# Reshaping a minibinder's interface with a heme-binding protein

The starting design is an 85-residue minibinder that lays two helices against its target, a heme-binding protein from the Bacteroidota/Chlorobiota group. All structures and binding outcomes described here are computed, not measured.

Target sequence: MKKKWLLTLIVFLIVTTGIQAESYNTRSLTLEEARVILNAAEERAEQDEWTVAIAIVDAGGHLLSFSRLPGTQIASIDVAIEKAVTSVYYERPTKAFQNGVADGNMSLLSLPHFSAFEGGVPIIVDDEIIGAIGVSGVTPEQDGIIANAGAEALDR

Starting binder: DEEEDERLYRELYQQFEVYFLKFKRALRALEEKNENGENGDDDDDDEEDLEEELAALQRKLAAILPAIYAVYDRMQRRREERRRQ

Computed backbone of the complex, before any changes:
Amino acid sequence: MKKKWLLTLIVFLIVTTGIQAESYNTRSLTLEEARVILNAAEERAEQDEWTVAIAIVDAGGHLLSFSRLPGTQIASIDVAIEKAVTSVYYERPTKAFQNGVADGNMSLLSLPHFSAFEGGVPIIVDDEIIGAIGVSGVTPEQDGIIANAGAEALDR
Amino acid sequence: DEEEDERLYRELYQQFEVYFLKFKRALRALEEKNENGENGDDDDDDEEDLEEELAALQRKLAAILPAIYAVYDRMQRRREERRRQ
């Protein structure tokens, strides 16, 4: 008798607590914002005639917009997306992981939703990650220059 | 010289992207076989082929990565030397 009643109370508390936890307001990129970011990144790439793929994902890591400049290798398509997803999933630029791979830690390459070279950057507004940009197709440093140009576009 | 190193660095990185993508695809394919168990029409030859492909891709990536970092380090040393002059 008492144990059944206690279990009923515990289940009720768990359900009500879960409902409150699910009501978080988390800002995520809009498609219109993604277009602004993408345009800025494309402009930066075009200044130096860099051929890249550019991916913009929301706070959940889902693709919002994508561009492949003509001449970009096909492998860069998925790598750009993965750099963007990595930045949201691990909450930091992909550049942060380059030293681990440089030290010969090959197991990092096996991680899900992971790319270890510069070119993925979180998009941060009011100290919250609302999405990310991922760029691939040239050198990691050049990918990063393009990604940063996009990531800073909303601050203008 | 610097232009040759920048070209080599870009080419090595672009090559890395190709083998990295193949590696991720082969790893996912092997994971899907393991999730489905060993009951399917797929035989041990298909799993062995994936494991051989993964091993070859790992060797390729293990060769490419040190080459990338060697060229990068050479480029950084050259830039640092110019800054001091």

Helix 1 supplies most of the interface, running from the target's V138–E141 stretch, past the helix bearing D78 and K83, to L109 and S110. Helix 2 rests on target V101, A102 and F117. Every binder residue named below is numbered 72 or lower, and every target residue 73 or higher. Each variant is built on and compared with the baseline, the best design so far.

## The middle of helix 1

The first substitution, F20->H, replaces a phenyl ring lying against target L109 and S115. The modelled interaction gets stronger, and this variant becomes the baseline. H20 sits against L109 and F114 and hydrogen-bonds to the L109 backbone, suggesting that the site suits a ring with a polar edge. Shifts elsewhere may also matter: binder Y13 gains a hydrogen bond to target D143, while E17 loses those to Q73 and S76.

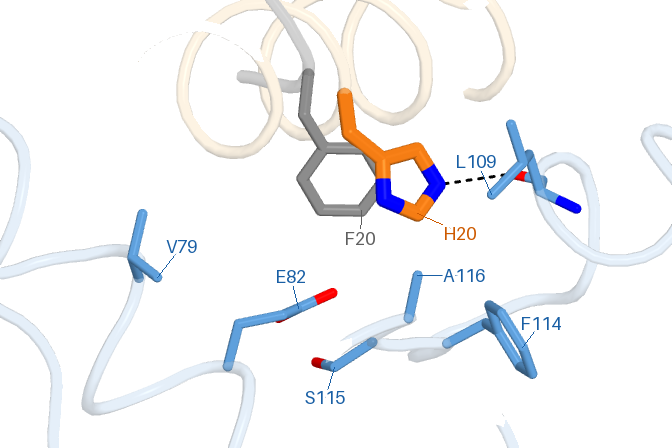
F20->H, with the old side chain in gray, the new one in orange, and target residues including L109, F114 and S115 in blue. Here and below, any dashes link polar atoms that lie close in one sampled model; a bond that most other predictions lack is treated as absent in the text.

E17->H changes a glutamate that touches target V79 and forms a salt bridge with K83. The modelled interaction becomes much weaker, and the binder cannot be placed reliably. A mostly neutral histidine is probably a poor replacement for a negative charge beside that lysine.

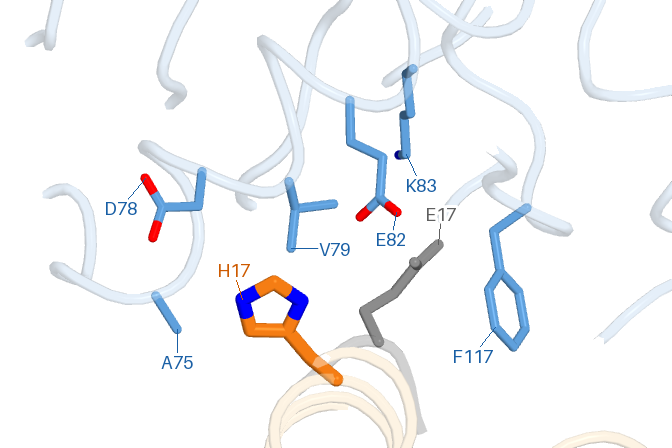
E17->H among target residues including D78, V79, E82 and K83.

## Along helix 1 and across to helix 2

Y9->E + Y13->L + F16->I + L61->D alters a broad patch. Y9 lies along target T139–E141, Y13 hydrogen-bonds to K83 and D143, and F16 and L61 both touch L109. The result is a far weaker modelled interaction with no dependable pose. Losing aromatic surface and putting a charge near L109 are both plausible causes.

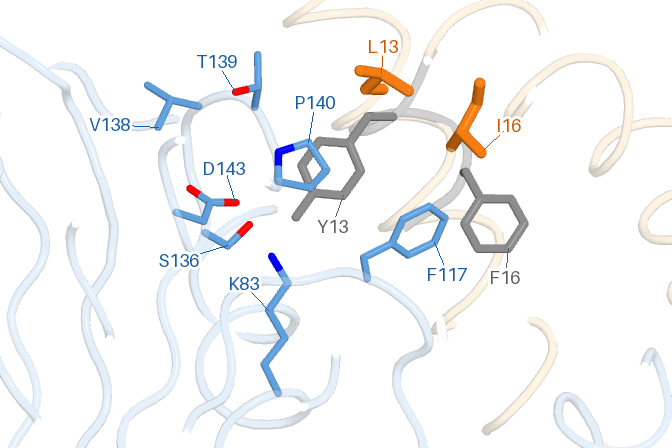
Y13->L and F16->I near target K83, F117, P140 and D143.

In Y13->K + E17->V + L21->R, both binder partners of target K83 change, along with a leucine resting on D78. This greatly weakens the modelled interaction and leaves the binding geometry uncertain. Target K83 may be left facing a like charge without its polar partners, though the individual effects cannot be separated.

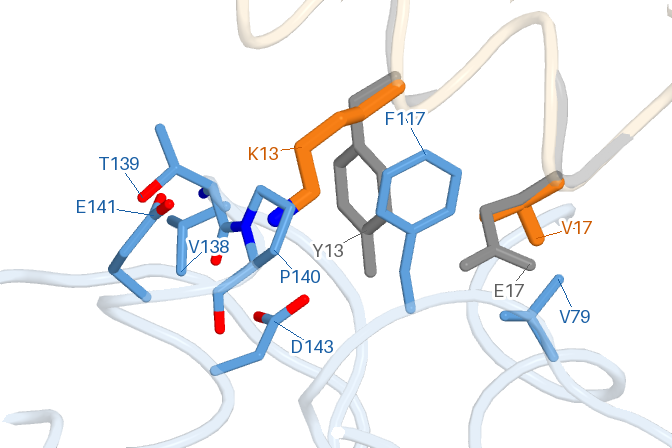
Y13->K and E17->V, overlaid on the baseline pose, with target V79, F117, P140 and D143.

F16->Y + L21->Y + Y72->V involves a ring touching target L109, A116 and F117, the leucine on D78, and a tyrosine that only grazes E141. The modelled interaction weakens sharply. No trustworthy pose emerges, so crowding by the added tyrosines is only a guess.

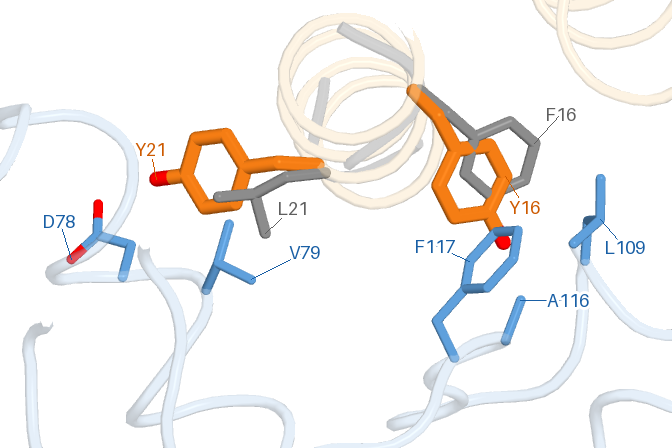
F16->Y and L21->Y, overlaid on the baseline pose, with target D78, V79, L109 and F117.

Y9->R + R10->L + Y13->M + Q14->Y rewrites the turns facing target G137–E141. Here R10 leans on V138, Y9 hydrogen-bonds to E141, Y13 to K83 and D143, and Q14 to the G137 backbone. A much weaker modelled interaction follows, with no clear placement. Disturbing this whole hydrogen-bond network at once is a likely reason.

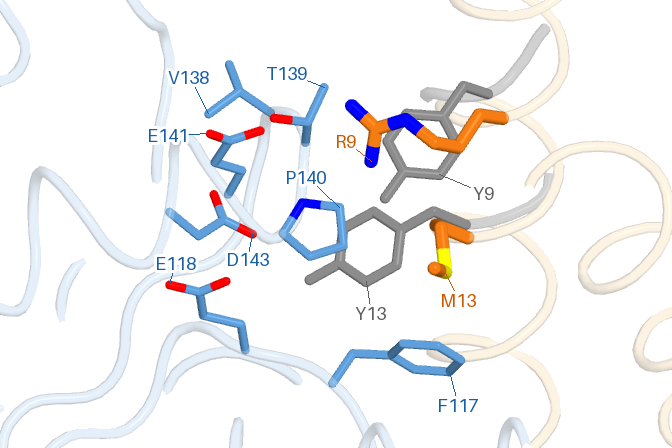
Y13->M and Y9->R beside target V138–E141 and D143.

Next comes R25->P + R28->Y + Y72->F. R25 forms a salt bridge with target D78, R28 has no consistent partner, and Y72 brushes E141. The modelled interaction is far weaker and the pose unresolved. Proline is the natural suspect, since it removes the charge and tends to break helices, but it is not tested alone.

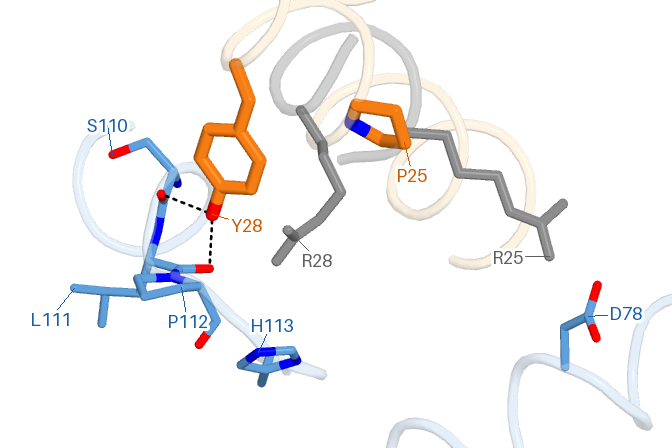
R28->Y and R25->P with target D78 and S110–H113.

Q14->D replaces the glutamine that hydrogen-bonds to the backbone of target G137. It makes the modelled interaction much weaker. D14 bonds to Q73 instead, while binder Y13 loses contact with V138 and E17 loses its salt bridge with K83. Aspartate is shorter and its charged side chain cannot donate a hydrogen bond, which may explain why it lets go of the backbone.

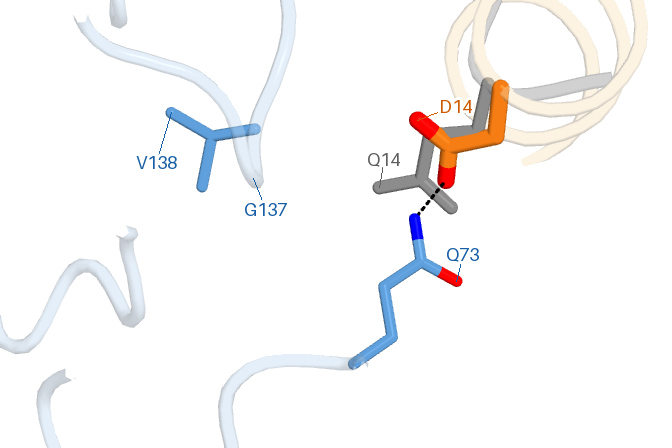
Q14->D beside target Q73, G137 and V138.

Y13->F + R25->Y + A62->V changes the tyrosine bonded to target K83 and D143, the arginine paired with D78, and an alanine at the edge of M106. The modelled interaction loses much of its strength, and no reliable structure results. Phenylalanine lacks the hydroxyl for those bonds and tyrosine cannot replace arginine's charge, so either loss could contribute.

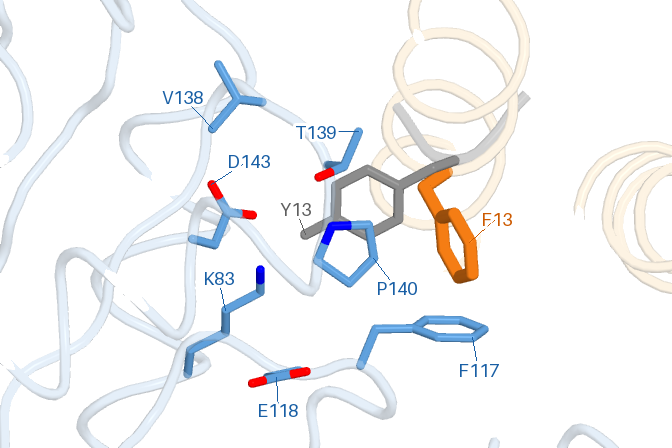
Y13->F among target residues including K83, F117, P140 and D143.

## Around target F117 and the G137–E141 stretch

In R10->M + I64->L + Y69->F, the old arginine touches target V138, I64 has no lasting target contact, and Y69 rests on A102 and hydrogen-bonds to its backbone. The modelled interaction strengthens, and all three substitutions join H20 in the baseline.

F69 gives up the hydrogen bond but nestles against Q98, V101, A102 and F117. M10 covers V138 and T139, and L64 stays off the target. Better nonpolar packing plausibly outweighs the losses, which include the salt bridge from binder E17 to target K83, though no single substitution can take the credit.

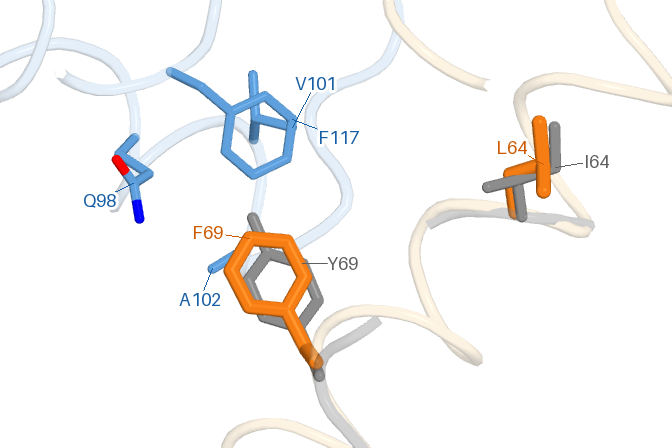
Y69->F and I64->L with target Q98, V101, A102 and F117.

Y13->H exchanges the ring that touches target F117 and P140 and hydrogen-bonds to K83 and D143. The modelled interaction gets weaker. H13 keeps the packing but makes neither bond, probably because it cannot reach as far as the tyrosine hydroxyl.

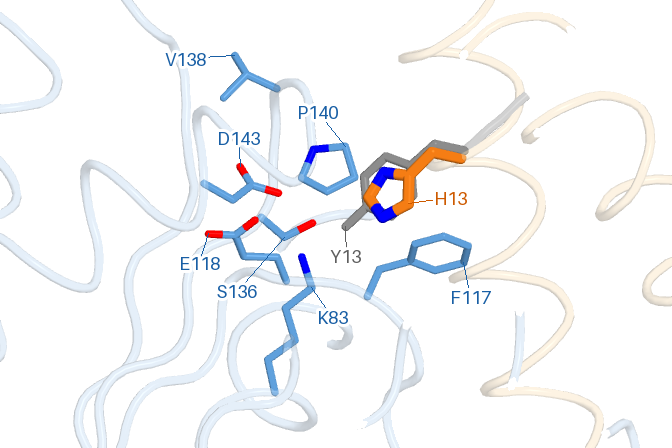
Y13->H near target K83, F117, P140 and D143.

Q14->H + F23->Y + L27->I + Y72->K spans the interface. In this baseline, Q14 hydrogen-bonds to target Q73 and the G137 backbone, F23 and L27 lie against S110, and Y72 skims E141. The modelled interaction comes out stronger, so all four are carried forward.

H14 keeps glutamine's bonds, adds one to the V138 backbone, and presses against Q73 and G137. Y23 reaches L109 as well as S110, I27 stays on S110, and K72 forms a salt bridge with E141. The closer fit at position 14 and the new charge pair are likely contributors, but neither is isolated.

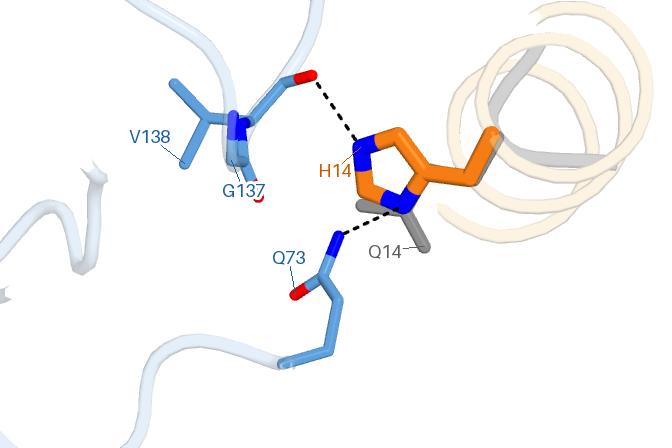
Q14->H beside target Q73, G137 and V138.

## The V101–M106 patch and the interface rim

Y13->T + H20->I + R28->W + L65->W involves both helices. Y13 bonds to target K83 and D143, H20 to the L109 backbone and R28, in this baseline, to the S110 backbone, while L65 touches V101 and F117. The modelled interaction is much weaker. W65 adds contact with A102 and a bond to the V101 backbone, but T13 and I20 only pack, W28 has no stable contact, and binder H14 loses its bonds to the target backbone. The lost hydrogen bonds probably outweigh whatever tryptophan offers.

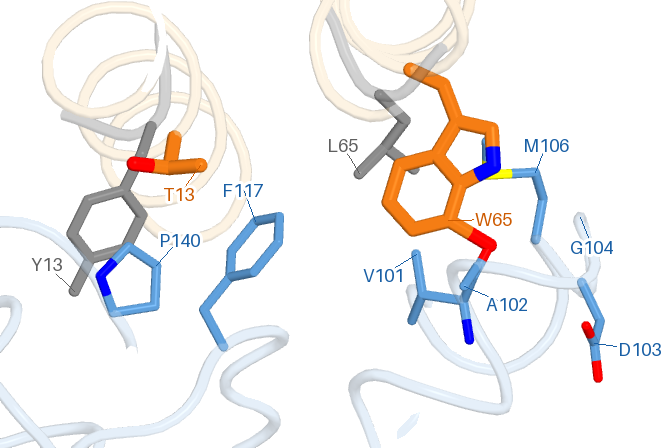
Y13->T and L65->W, with the old binder overlaid on the new pose, near target V101, A102, F117 and P140.

With E6->Q + H14->R + V18->S + L65->F, the residues replaced are a glutamate hydrogen-bonded to target Q142, the histidine engaging Q73, G137 and V138, a valine just reaching A75, and the leucine on V101 and F117. The modelled interaction weakens greatly. F65 extends to A102 and M106, but binder F69 loses V101, and Q6 and S18 make no regular contact. Of histidine's hydrogen bonds, R14 retains only the one to G137. Again, extra packing does not appear to repay lost polar contacts.

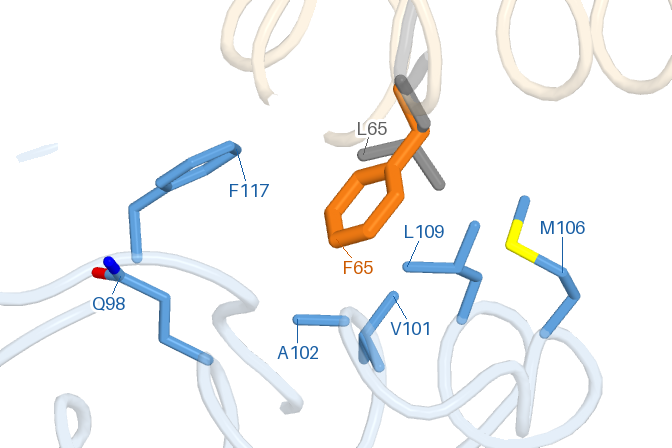
L65->F among target residues including V101, A102, M106 and F117.

M10->L + N36->R + Q58->F replaces a methionine on target V138 and T139, an asparagine with no persistent target contact, and a glutamine lightly touching M106. The modelled interaction is essentially unchanged, and the baseline stays. L10 keeps methionine's contacts, R36 remains unengaged, and F58 settles on M106. Other contacts appear, including a hydrogen bond from binder Y23 to target S110, so the contacts do not explain the lack of gain.

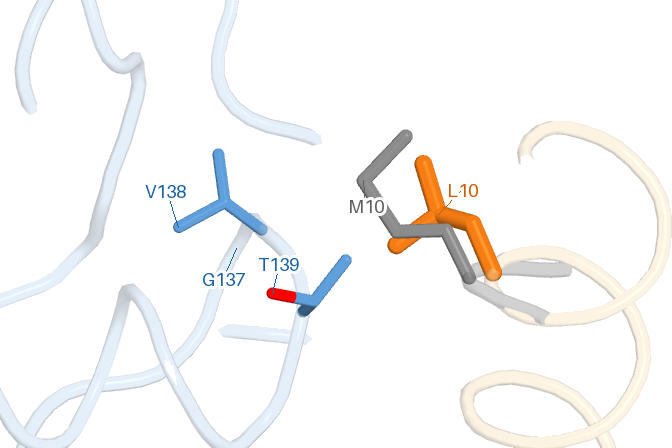
M10->L beside target G137, V138 and T139.

## The whole interface

The best design is R10->M + Q14->H + F20->H + F23->Y + L27->I + I64->L + Y69->F + Y72->K. Its modelled interaction is far stronger than the starting design's, and its interface is predicted with confidence.

Final binder: DEEEDERLYMELYHQFEVYHLKYKRAIRALEEKNENGENGDDDDDDEEDLEEELAALQRKLAALLPAIFAVKDRMQRRREERRRQ

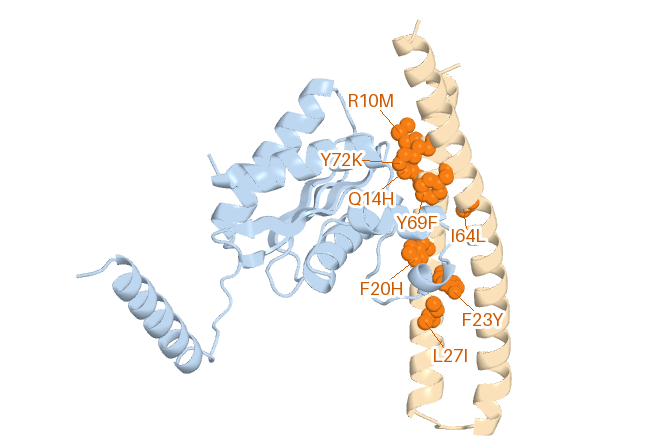
The final complex, with the target in pale blue, the binder in pale orange, and side chains that differ from the start as orange spheres.

The predictions favor a first helix whose rings both pack and hydrogen-bond. The clearest cases are tyrosine at 13, reaching target K83 and D143, and histidine at 20, bonding to the L109 backbone. Histidine at 14, against the G137–V138 backbone, fits the pattern, although it arrives with other substitutions. Glutamate is strongly preferred to histidine at 17, even though its salt bridge is absent from the final model.

Support for the other positions comes from combined substitutions. The favored design covers target V101, A102, L109 and F117 with nonpolar F16, L61, L65 and F69, and keeps Y9 along T139–E141. Methionine or leucine appears to serve at 10. Positive charges at binder K24, R25 and K72 meet target E82, D78 and E141, respectively.

The predictions argue against aspartate at 14, shorter side chains at 13, and trading hydrogen bonds for bulk. More tentatively, they discourage proline within helix 1 and a negative charge against target L109.